# Refining an antibody Fv against an Oligella DUF4298 protein

The starting design is an antibody Fv seated on a mostly helical face of a DUF4298 domain-containing protein from Oligella.

Target: MEQQFKHIKQMEHILNQMNELMETLRTTHAQWAEVQADYDALVSYYGSAQWHADNEAYDRGELPKDLPCGVLSEDAVFNLIAEQQAVAVEFVKLGAEILSK

Starting design: VH: EVQLQESGPSLVKPSQTLSLTCSVTGDSITKSTWSWIRKFPGNKLEYMGYITYRGNTNYHPSLKSRISITRDTSKNQYYLQLNSVTTEDTATYYCARGMLAYWGQGTSVTVSS VL: DIVLTQSPATLSVTPGDSVSLSCRASQSNRWWFHWYQQKSHESPRLLIKYVTTLLSGIPSRFSGSGSGTDFTLSINSVETEDFGMYFCQQLNLLRATFGGGTKLEIK

Co-folded model of the target and the binder:
Amino acid sequence: MEQQFKHIKQMEHILNQMNELMETLRTTHAQWAEVQADYDALVSYYGSAQWHADNEAYDRGELPKDLPCGVLSEDAVFNLIAEQQAVAVEFVKLGAEILSK
Amino acid sequence: EVQLQESGPSLVKPSQTLSLTCSVTGDSITKSTWSWIRKFPGNKLEYMGYITYRGNTNYHPSLKSRISITRDTSKNQYYLQLNSVTTEDTATYYCARGMLAYWGQGTSVTVSS
Amino acid sequence: DIVLTQSPATLSVTPGDSVSLSCRASQSNRWWFHWYQQKSHESPRLLIKYVTTLLSGIPSRFSGSGSGTDFTLSINSVETEDFGMYFCQQLNLLRATFGGGTKLEIK
């Protein structure tokens, strides 16, 4: 039993966890940055004249029956906008906490 | 049909904490973003803040040192807490669903000694 | 924040008159713009969403128009149930602001 060196194993495990987390965050951040143009297009569509016309077509039963149209709900894109802003705020808060140590 | 109902005290003393409850029926509070709005004497409306379907909050900058919005998903309720009130916080308080198409009835709160 | 300025503050009319209520934004905003009616002892009632879209159950005498910074609520042939307060509202990144209101009252 490696009792006298147990702390090295524990510290190595923490190091490996942190390295893996940093790689995941770097990759996710790059993906999030890359999607911003598509996000902007979605937000521009939501509530536009076209979005309203598509909603009227939905109400008249004119959309193809198998077309996914969750984007036409009043809340779906609204909730996404709120969630992105909240996640961004939490990243700023955590960043400030880390850098102020 | 989504319905919202505010409840809480109608009178609060200066320097105390105002606590209000919004009870939601017809939908789960975990499915949308929920807001608090107040209407002052003189008909001025102020948007106070919101809580998201995941429980994250955002507050009007003028209030963020004093305001807290929380929820209890098991009761399908969300709450407003406003600390250190003054007579200038006298208003009718409304809860509302995300796009503000659904508002509660409103509850009148007076801050007075 | 975007400031909404409503005019006039009070509009006195006789039933049957047609009227226009103005709302001017301090800057152009492509986000959300709504009109609300509030009568005494009631919560605000959404009349028109997205500048021009009439909500179900709202009489066709109400209409909305505008773009950029200038928005108008029109009522063709005002009826007695139309008297009350009217508010414009904008929503930008989930932060709403409201106009100061126009009181529509009987002459």

Structures and mutational effects alike are computed predictions, not measurements. Numbering runs sequentially along each chain, and residues not marked heavy or light are the target's.

The heavy chain follows the helix from D75 to A86, with heavy R97 forming a salt bridge to D75. The light chain shares F78 and I81 on that helix and reaches across to V43, Y46 and W51. Each mutant is compared with the baseline, the best design so far.

## 1. Heavy S32→R, heavy N58→S, light Y50→D

Heavy S32 hydrogen-bonds to D75, heavy N58 grazes Q85, and light Y50 lies against W51 and H52. The mutant ranks lower and is discarded. It has no reliable placement, though losing an aromatic partner for W51 is one plausible cost.

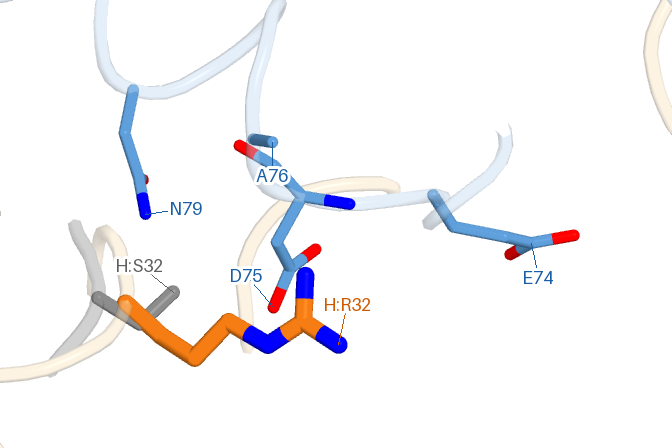
Heavy S32→R, overlaid on the earlier pose near D75 and N79, with the old side chain gray, the new orange and target residues blue. Throughout, dashed lines are the polar contacts of just the one model drawn; a bond that most other predictions lack is treated as absent in the text.

## 2. Heavy T33→V, heavy N58→L, heavy M99→P, light W31→D

Heavy T33 contacts F78 and hydrogen-bonds to N79, while heavy N58 skims Q85. Heavy M99 touches E74 and F78, and light W31 covers V43 and I81.

The combination is predicted to stabilize the complex and becomes the baseline. Heavy V33 fits against F78, N79 and A82, heavy L58 spans Q85, A86 and V89, and heavy P99 keeps the methionine's partners. Light D31 lets go, but light R30 and W32 take up V43. Added nonpolar contact may outweigh the lost hydrogen bonds, although no mutation is isolated.

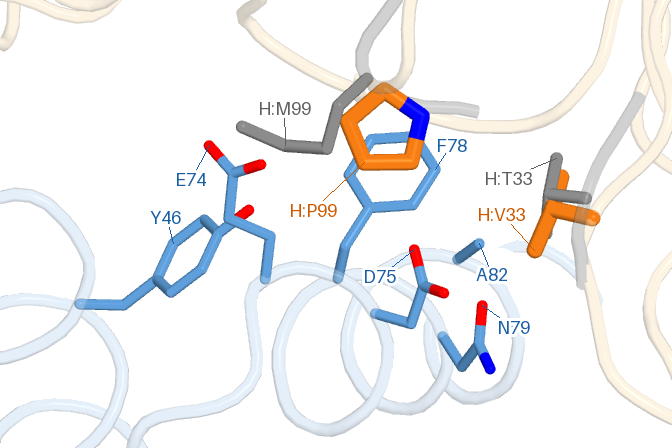
Heavy T33→V and M99→P beside E74, F78, N79 and A82.

## 3. Heavy V33→S, light W32→Y, light K49→H

Heavy V33 rests on F78, N79 and A82. Light W32 touches V43 and Y46, hydrogen-bonding to the latter's backbone, and framework residue light K49 pairs with E74. This mutant is far inferior by the score and is dropped. No dependable pose emerges, perhaps because nonpolar contact and a salt bridge are given up together.

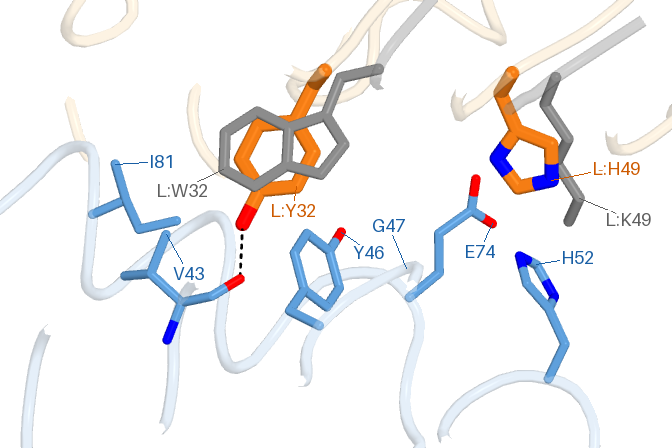
Light W32→Y and K49→H near V43, Y46 and E74.

## 4. Heavy Y53→W, heavy P99→A, light Y50→H, light L93→N

Heavy Y53 leans on N79, and heavy P99 on E74 and F78. Light Y50 hydrogen-bonds to Y46 and covers G47, W51 and H52, while light L93 meets F78, I81 and A82.

The set is computed to be unfavorable, so the baseline stands. Heavy W53 still touches N79, but heavy A99 loses E74, light H50 misses W51 and H52, and light N93 merely brushes Q85. The three smaller side chains probably bury less surface.

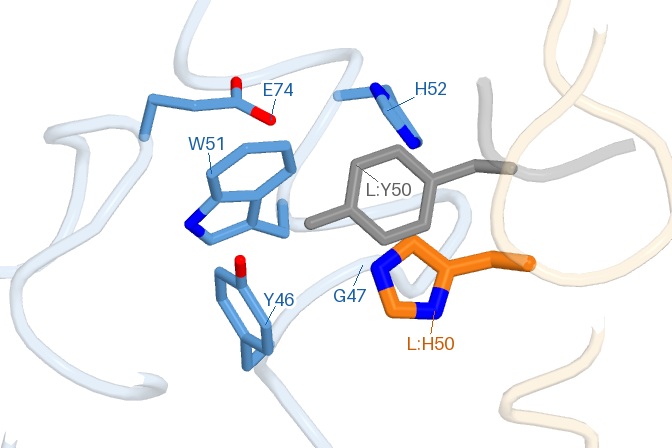
Light Y50→H near Y46, G47, W51 and H52.

## 5. Heavy V33→S, heavy Y50→V, heavy T52→Y

All three original residues touch A82. Heavy Y50 also hydrogen-bonds to its backbone, and heavy T52 to E83. The mutant ranks much lower and is set aside. Its pose is uncertain, but reshaping three side chains around one small alanine could spoil a close fit.

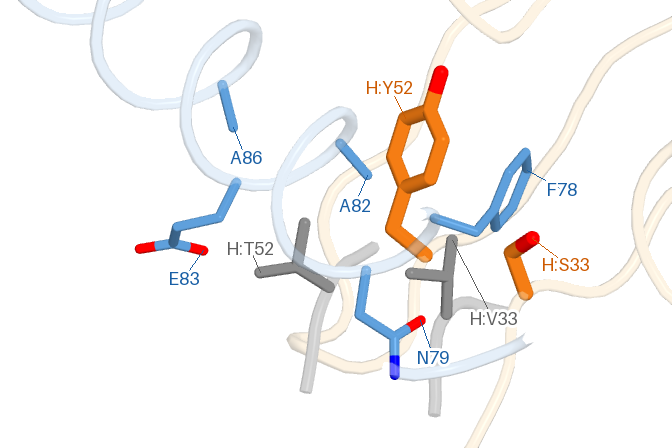
Heavy T52→Y and V33→S around F78, N79, A82 and E83.

## 6. Heavy Y53→L

Heavy Y53 lies against N79. Leucine is superior by the score and is carried forward. It keeps that contact, while neighboring heavy R54 gains a salt bridge to E83. Removing the ring may let the arginine settle against the carboxylate.

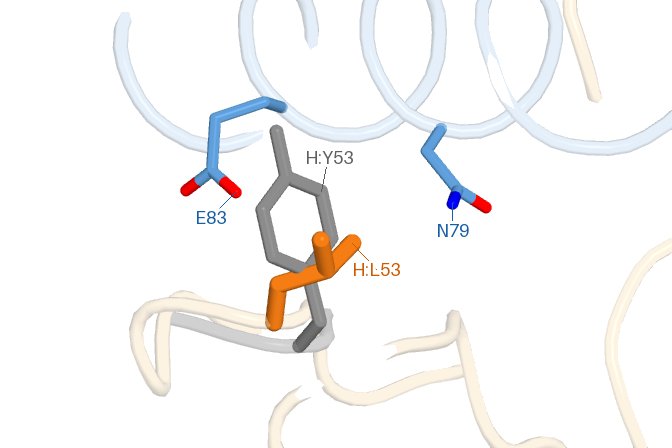
Heavy Y53→L beside N79 and E83.

## 7. Heavy G98→R

Heavy G98 only grazes F78. Arginine is predicted to destabilize the complex greatly and is rejected. It does reach F78, but heavy K31 loses its backbone hydrogen bond to N79 and light Y50 leaves G47. A long, charged side chain here probably crowds the interface.

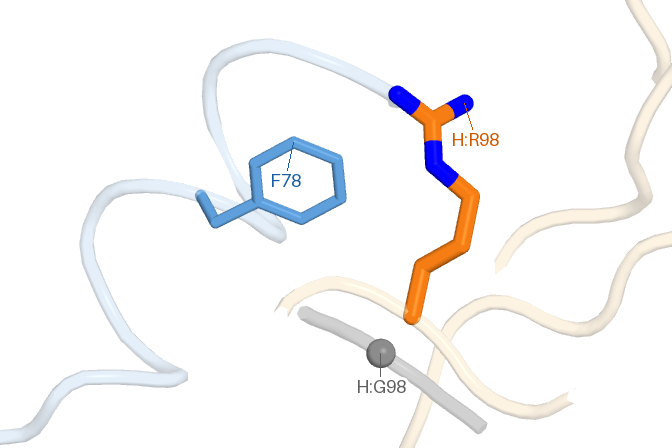
Heavy G98→R next to F78.

## 8. Heavy V33→L, heavy P99→T, light Y50→K, light L94→F

Heavy V33 and P99 both touch F78, light Y50 stretches from Y46 to H52, and light L94 has no consistent partner. The mutant ranks below the baseline and is not kept.

Heavy L33 retains only A82, and light K50 only a hydrogen bond to the Y46 backbone. New contacts, including heavy T99 with D75 and light F94 with V89, apparently fail to compensate.

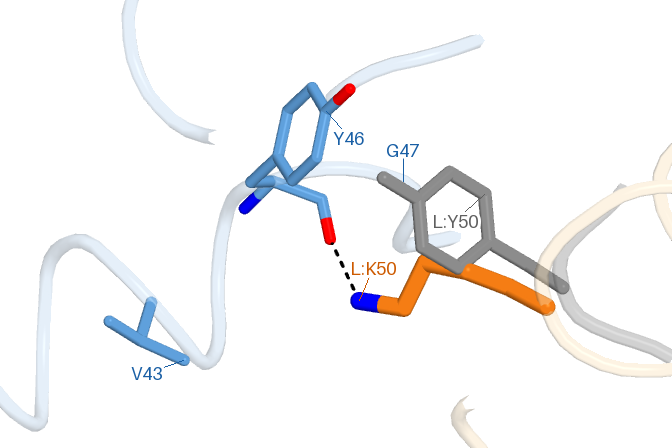
Light Y50→K near V43, Y46 and G47, with the old binder overlaid on the new pose.

## 9. Light R30→G

Light R30 rests on V43. The ranking is essentially unchanged, and arginine stays. Glycine gives up V43, and light K49 and Y50 each lose some contact, suggesting that this arginine contributes little.

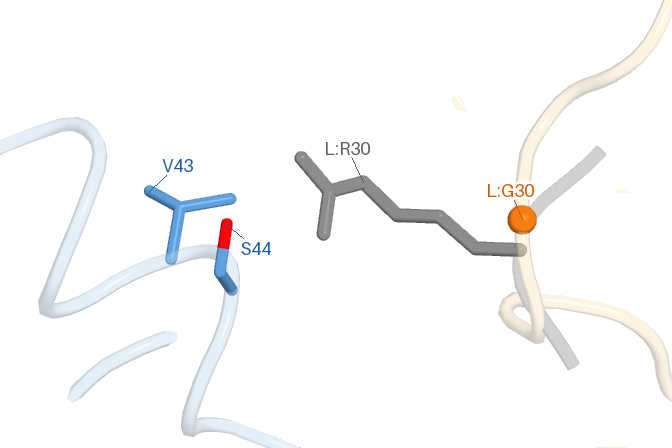
Light R30→G near V43 and S44.

## 10. Heavy R54→K

Heavy R54 lies against E83 and forms a salt bridge with it. Lysine is computed to be unfavorable, so arginine remains. Heavy K54 still touches E83, but the bridge is gone. Charge alone seems insufficient: arginine's longer reach and broad guanidinium group probably suit this carboxylate better.

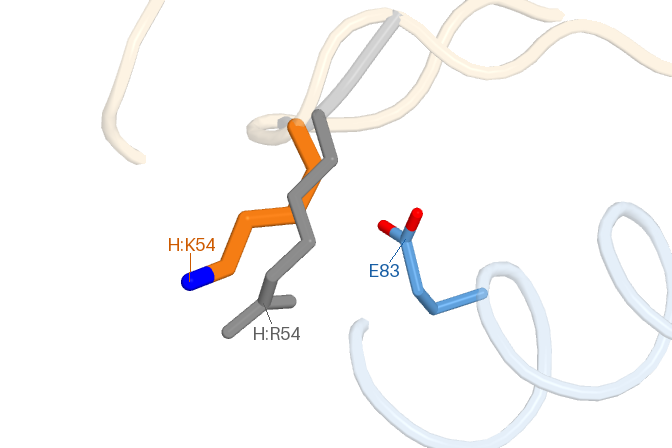
Heavy R54→K beside E83.

## 11. Light W32→K

Light W32 contacts V43, Y46 and I81 and hydrogen-bonds to the Y46 backbone. The mutant ranks about level with the baseline, which is retained. Lysine stays against Y46 and hydrogen-bonds to the backbones of both V43 and Y46, perhaps offsetting the lost ring contacts.

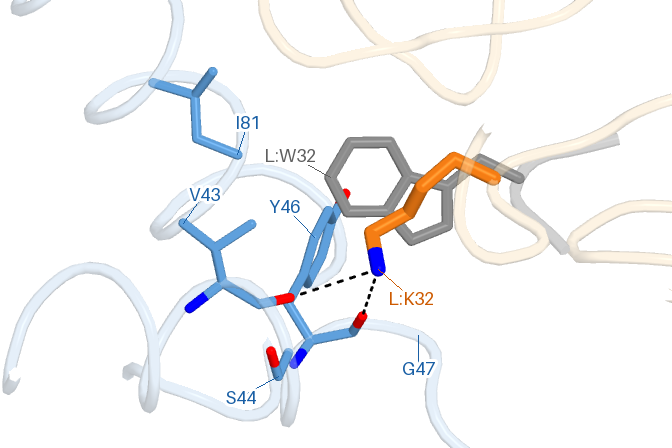
Light W32→K among V43, Y46 and I81.

## 12. Heavy T52→L, heavy N56→Y, heavy R97→I, light L93→T

Heavy T52 and N56 hydrogen-bond to E83, heavy R97 pairs with D75, and light L93 touches I81. The result is inferior by the score and is discarded.

Heavy L52 stays on A82 and E83 and heavy Y56 reaches A86 and V87, but both lose their hydrogen bonds. Heavy I97 cannot form the salt bridge, and light T93 only skims F78. Removing polar partners from two acidic residues at once may be the cost.

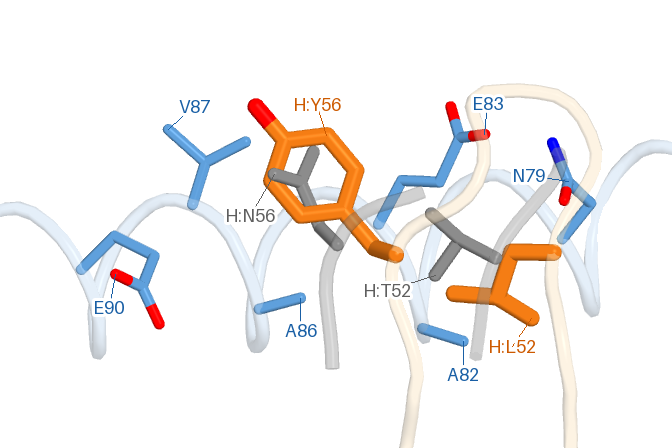
Heavy T52→L and N56→Y near A82, E83, A86 and V87.

## 13. Light L94→G

Light L94 makes no lasting contact with the target. Glycine ranks higher and joins the baseline. It just brushes I81, A82 and Q85, while light L93 gains Q85 and heavy K31 loses its bond to N79. Shedding an idle side chain may let the loop settle against the helix.

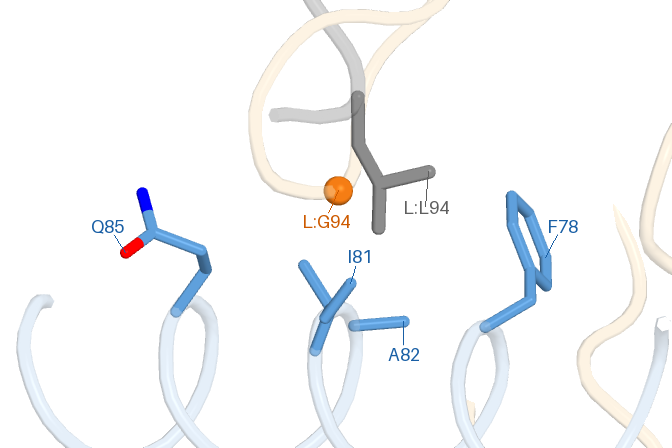
Light L94→G near I81, A82 and Q85.

## 14. Light W32→K

In the updated baseline, light W32 still contacts V43, Y46 and I81. Lysine again makes no appreciable difference to the score, and tryptophan stays. The two backbone hydrogen bonds recur, and light Y50 gains one to E74. This site appears to accept either aromatic bulk or a flexible hydrogen-bond donor.

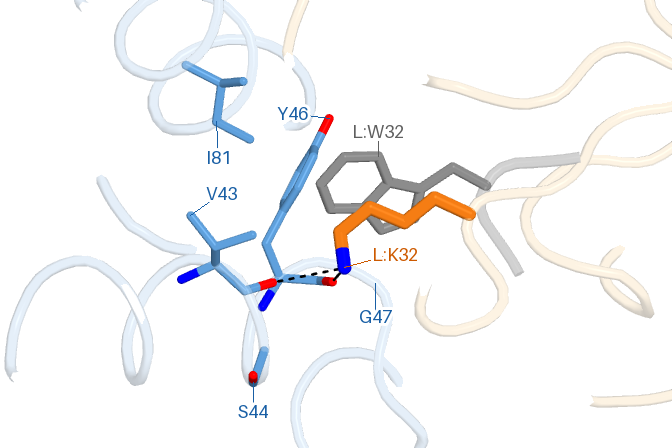
Light W32→K beside V43, Y46 and I81.

## 15. Heavy T52→K, heavy N56→R, heavy T57→K, light L93→F

Heavy T52 and N56 hydrogen-bond to E83, heavy T57 grazes A86 and E90, and light L93 engages I81 and Q85. The set is computed to be strongly unfavorable and is dropped. No trustworthy pose results. Despite the nearby glutamates, three long cations beside heavy R54 may crowd and repel one another.

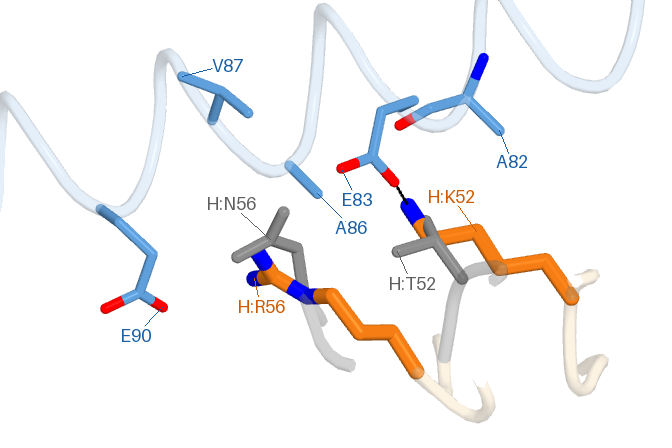
Heavy T52→K and N56→R near E83, A86 and E90.

## 16. Heavy S32→A, heavy N56→L, light L91→F

Heavy S32 brushes N79, heavy N56 hydrogen-bonds to E83, and light L91 touches F78. Together the mutations are predicted to stabilize the complex, and they are adopted.

Heavy A32 and light F91 keep the same partners, while heavy L56 covers A86 and V87 and heavy L58 leaves A86. Nonpolar coverage and an aromatic partner for F78 may both help. Tyrosine reached the same A86–V87 patch in the lower-ranking mutant 12, so that contact alone guarantees nothing.

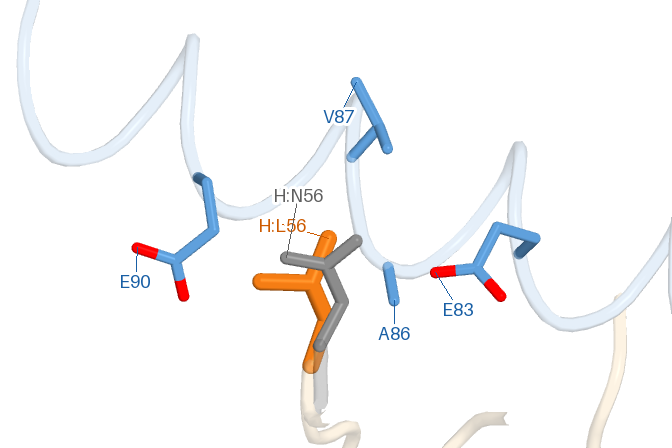
Heavy N56→L near E83, A86 and V87.

## What the target wants

Mutant 16 is the best overall, ranking far above the start with a confidently predicted interface. It carries heavy S32→A, T33→V, Y53→L, N56→L, N58→L and M99→P, plus light W31→D, L91→F and L94→G.

Final design: VH: EVQLQESGPSLVKPSQTLSLTCSVTGDSITKAVWSWIRKFPGNKLEYMGYITLRGLTLYHPSLKSRISITRDTSKNQYYLQLNSVTTEDTATYYCARGPLAYWGQGTSVTVSS VL: DIVLTQSPATLSVTPGDSVSLSCRASQSNRDWFHWYQQKSHESPRLLIKYVTTLLSGIPSRFSGSGSGTDFTLSINSVETEDFGMYFCQQFNLGRATFGGGTKLEIK

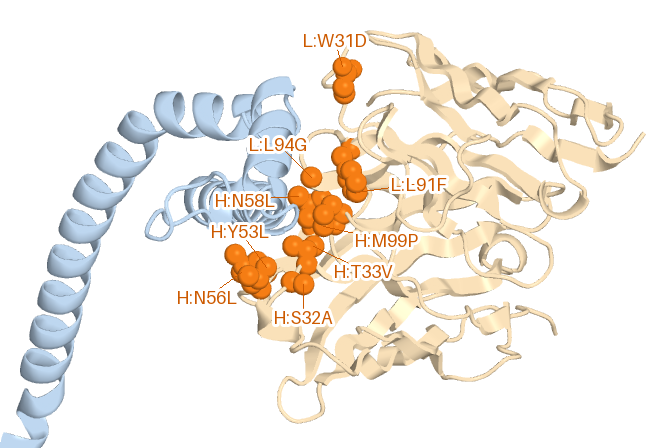
The final complex, with the target pale blue, the binder pale orange and side chains that differ from the start as orange spheres.

The predictions favor nonpolar side chains along the target helix: heavy V33, heavy P99 and light F91 around F78, heavy L53 at N79, and heavy L56 and L58 over Q85 to V89. Light Y50 supplies an aromatic face for W51 and H52. The acidic residues are met by heavy R54 and T52 at E83, heavy R97 at D75, and light K49 at E74.

Single mutations give the firmest evidence, favoring leucine over tyrosine at heavy 53, arginine over lysine at heavy 54, and glycine over arginine at heavy 98 and over leucine at light 94. Light 30 tolerates glycine, and light 32 tolerates lysine. Combined mutants argue more tentatively against serine or leucine at heavy 33, larger residues at heavy 52, replacing light Y50, removing salt bridges, and clustering positive charges in heavy CDR2.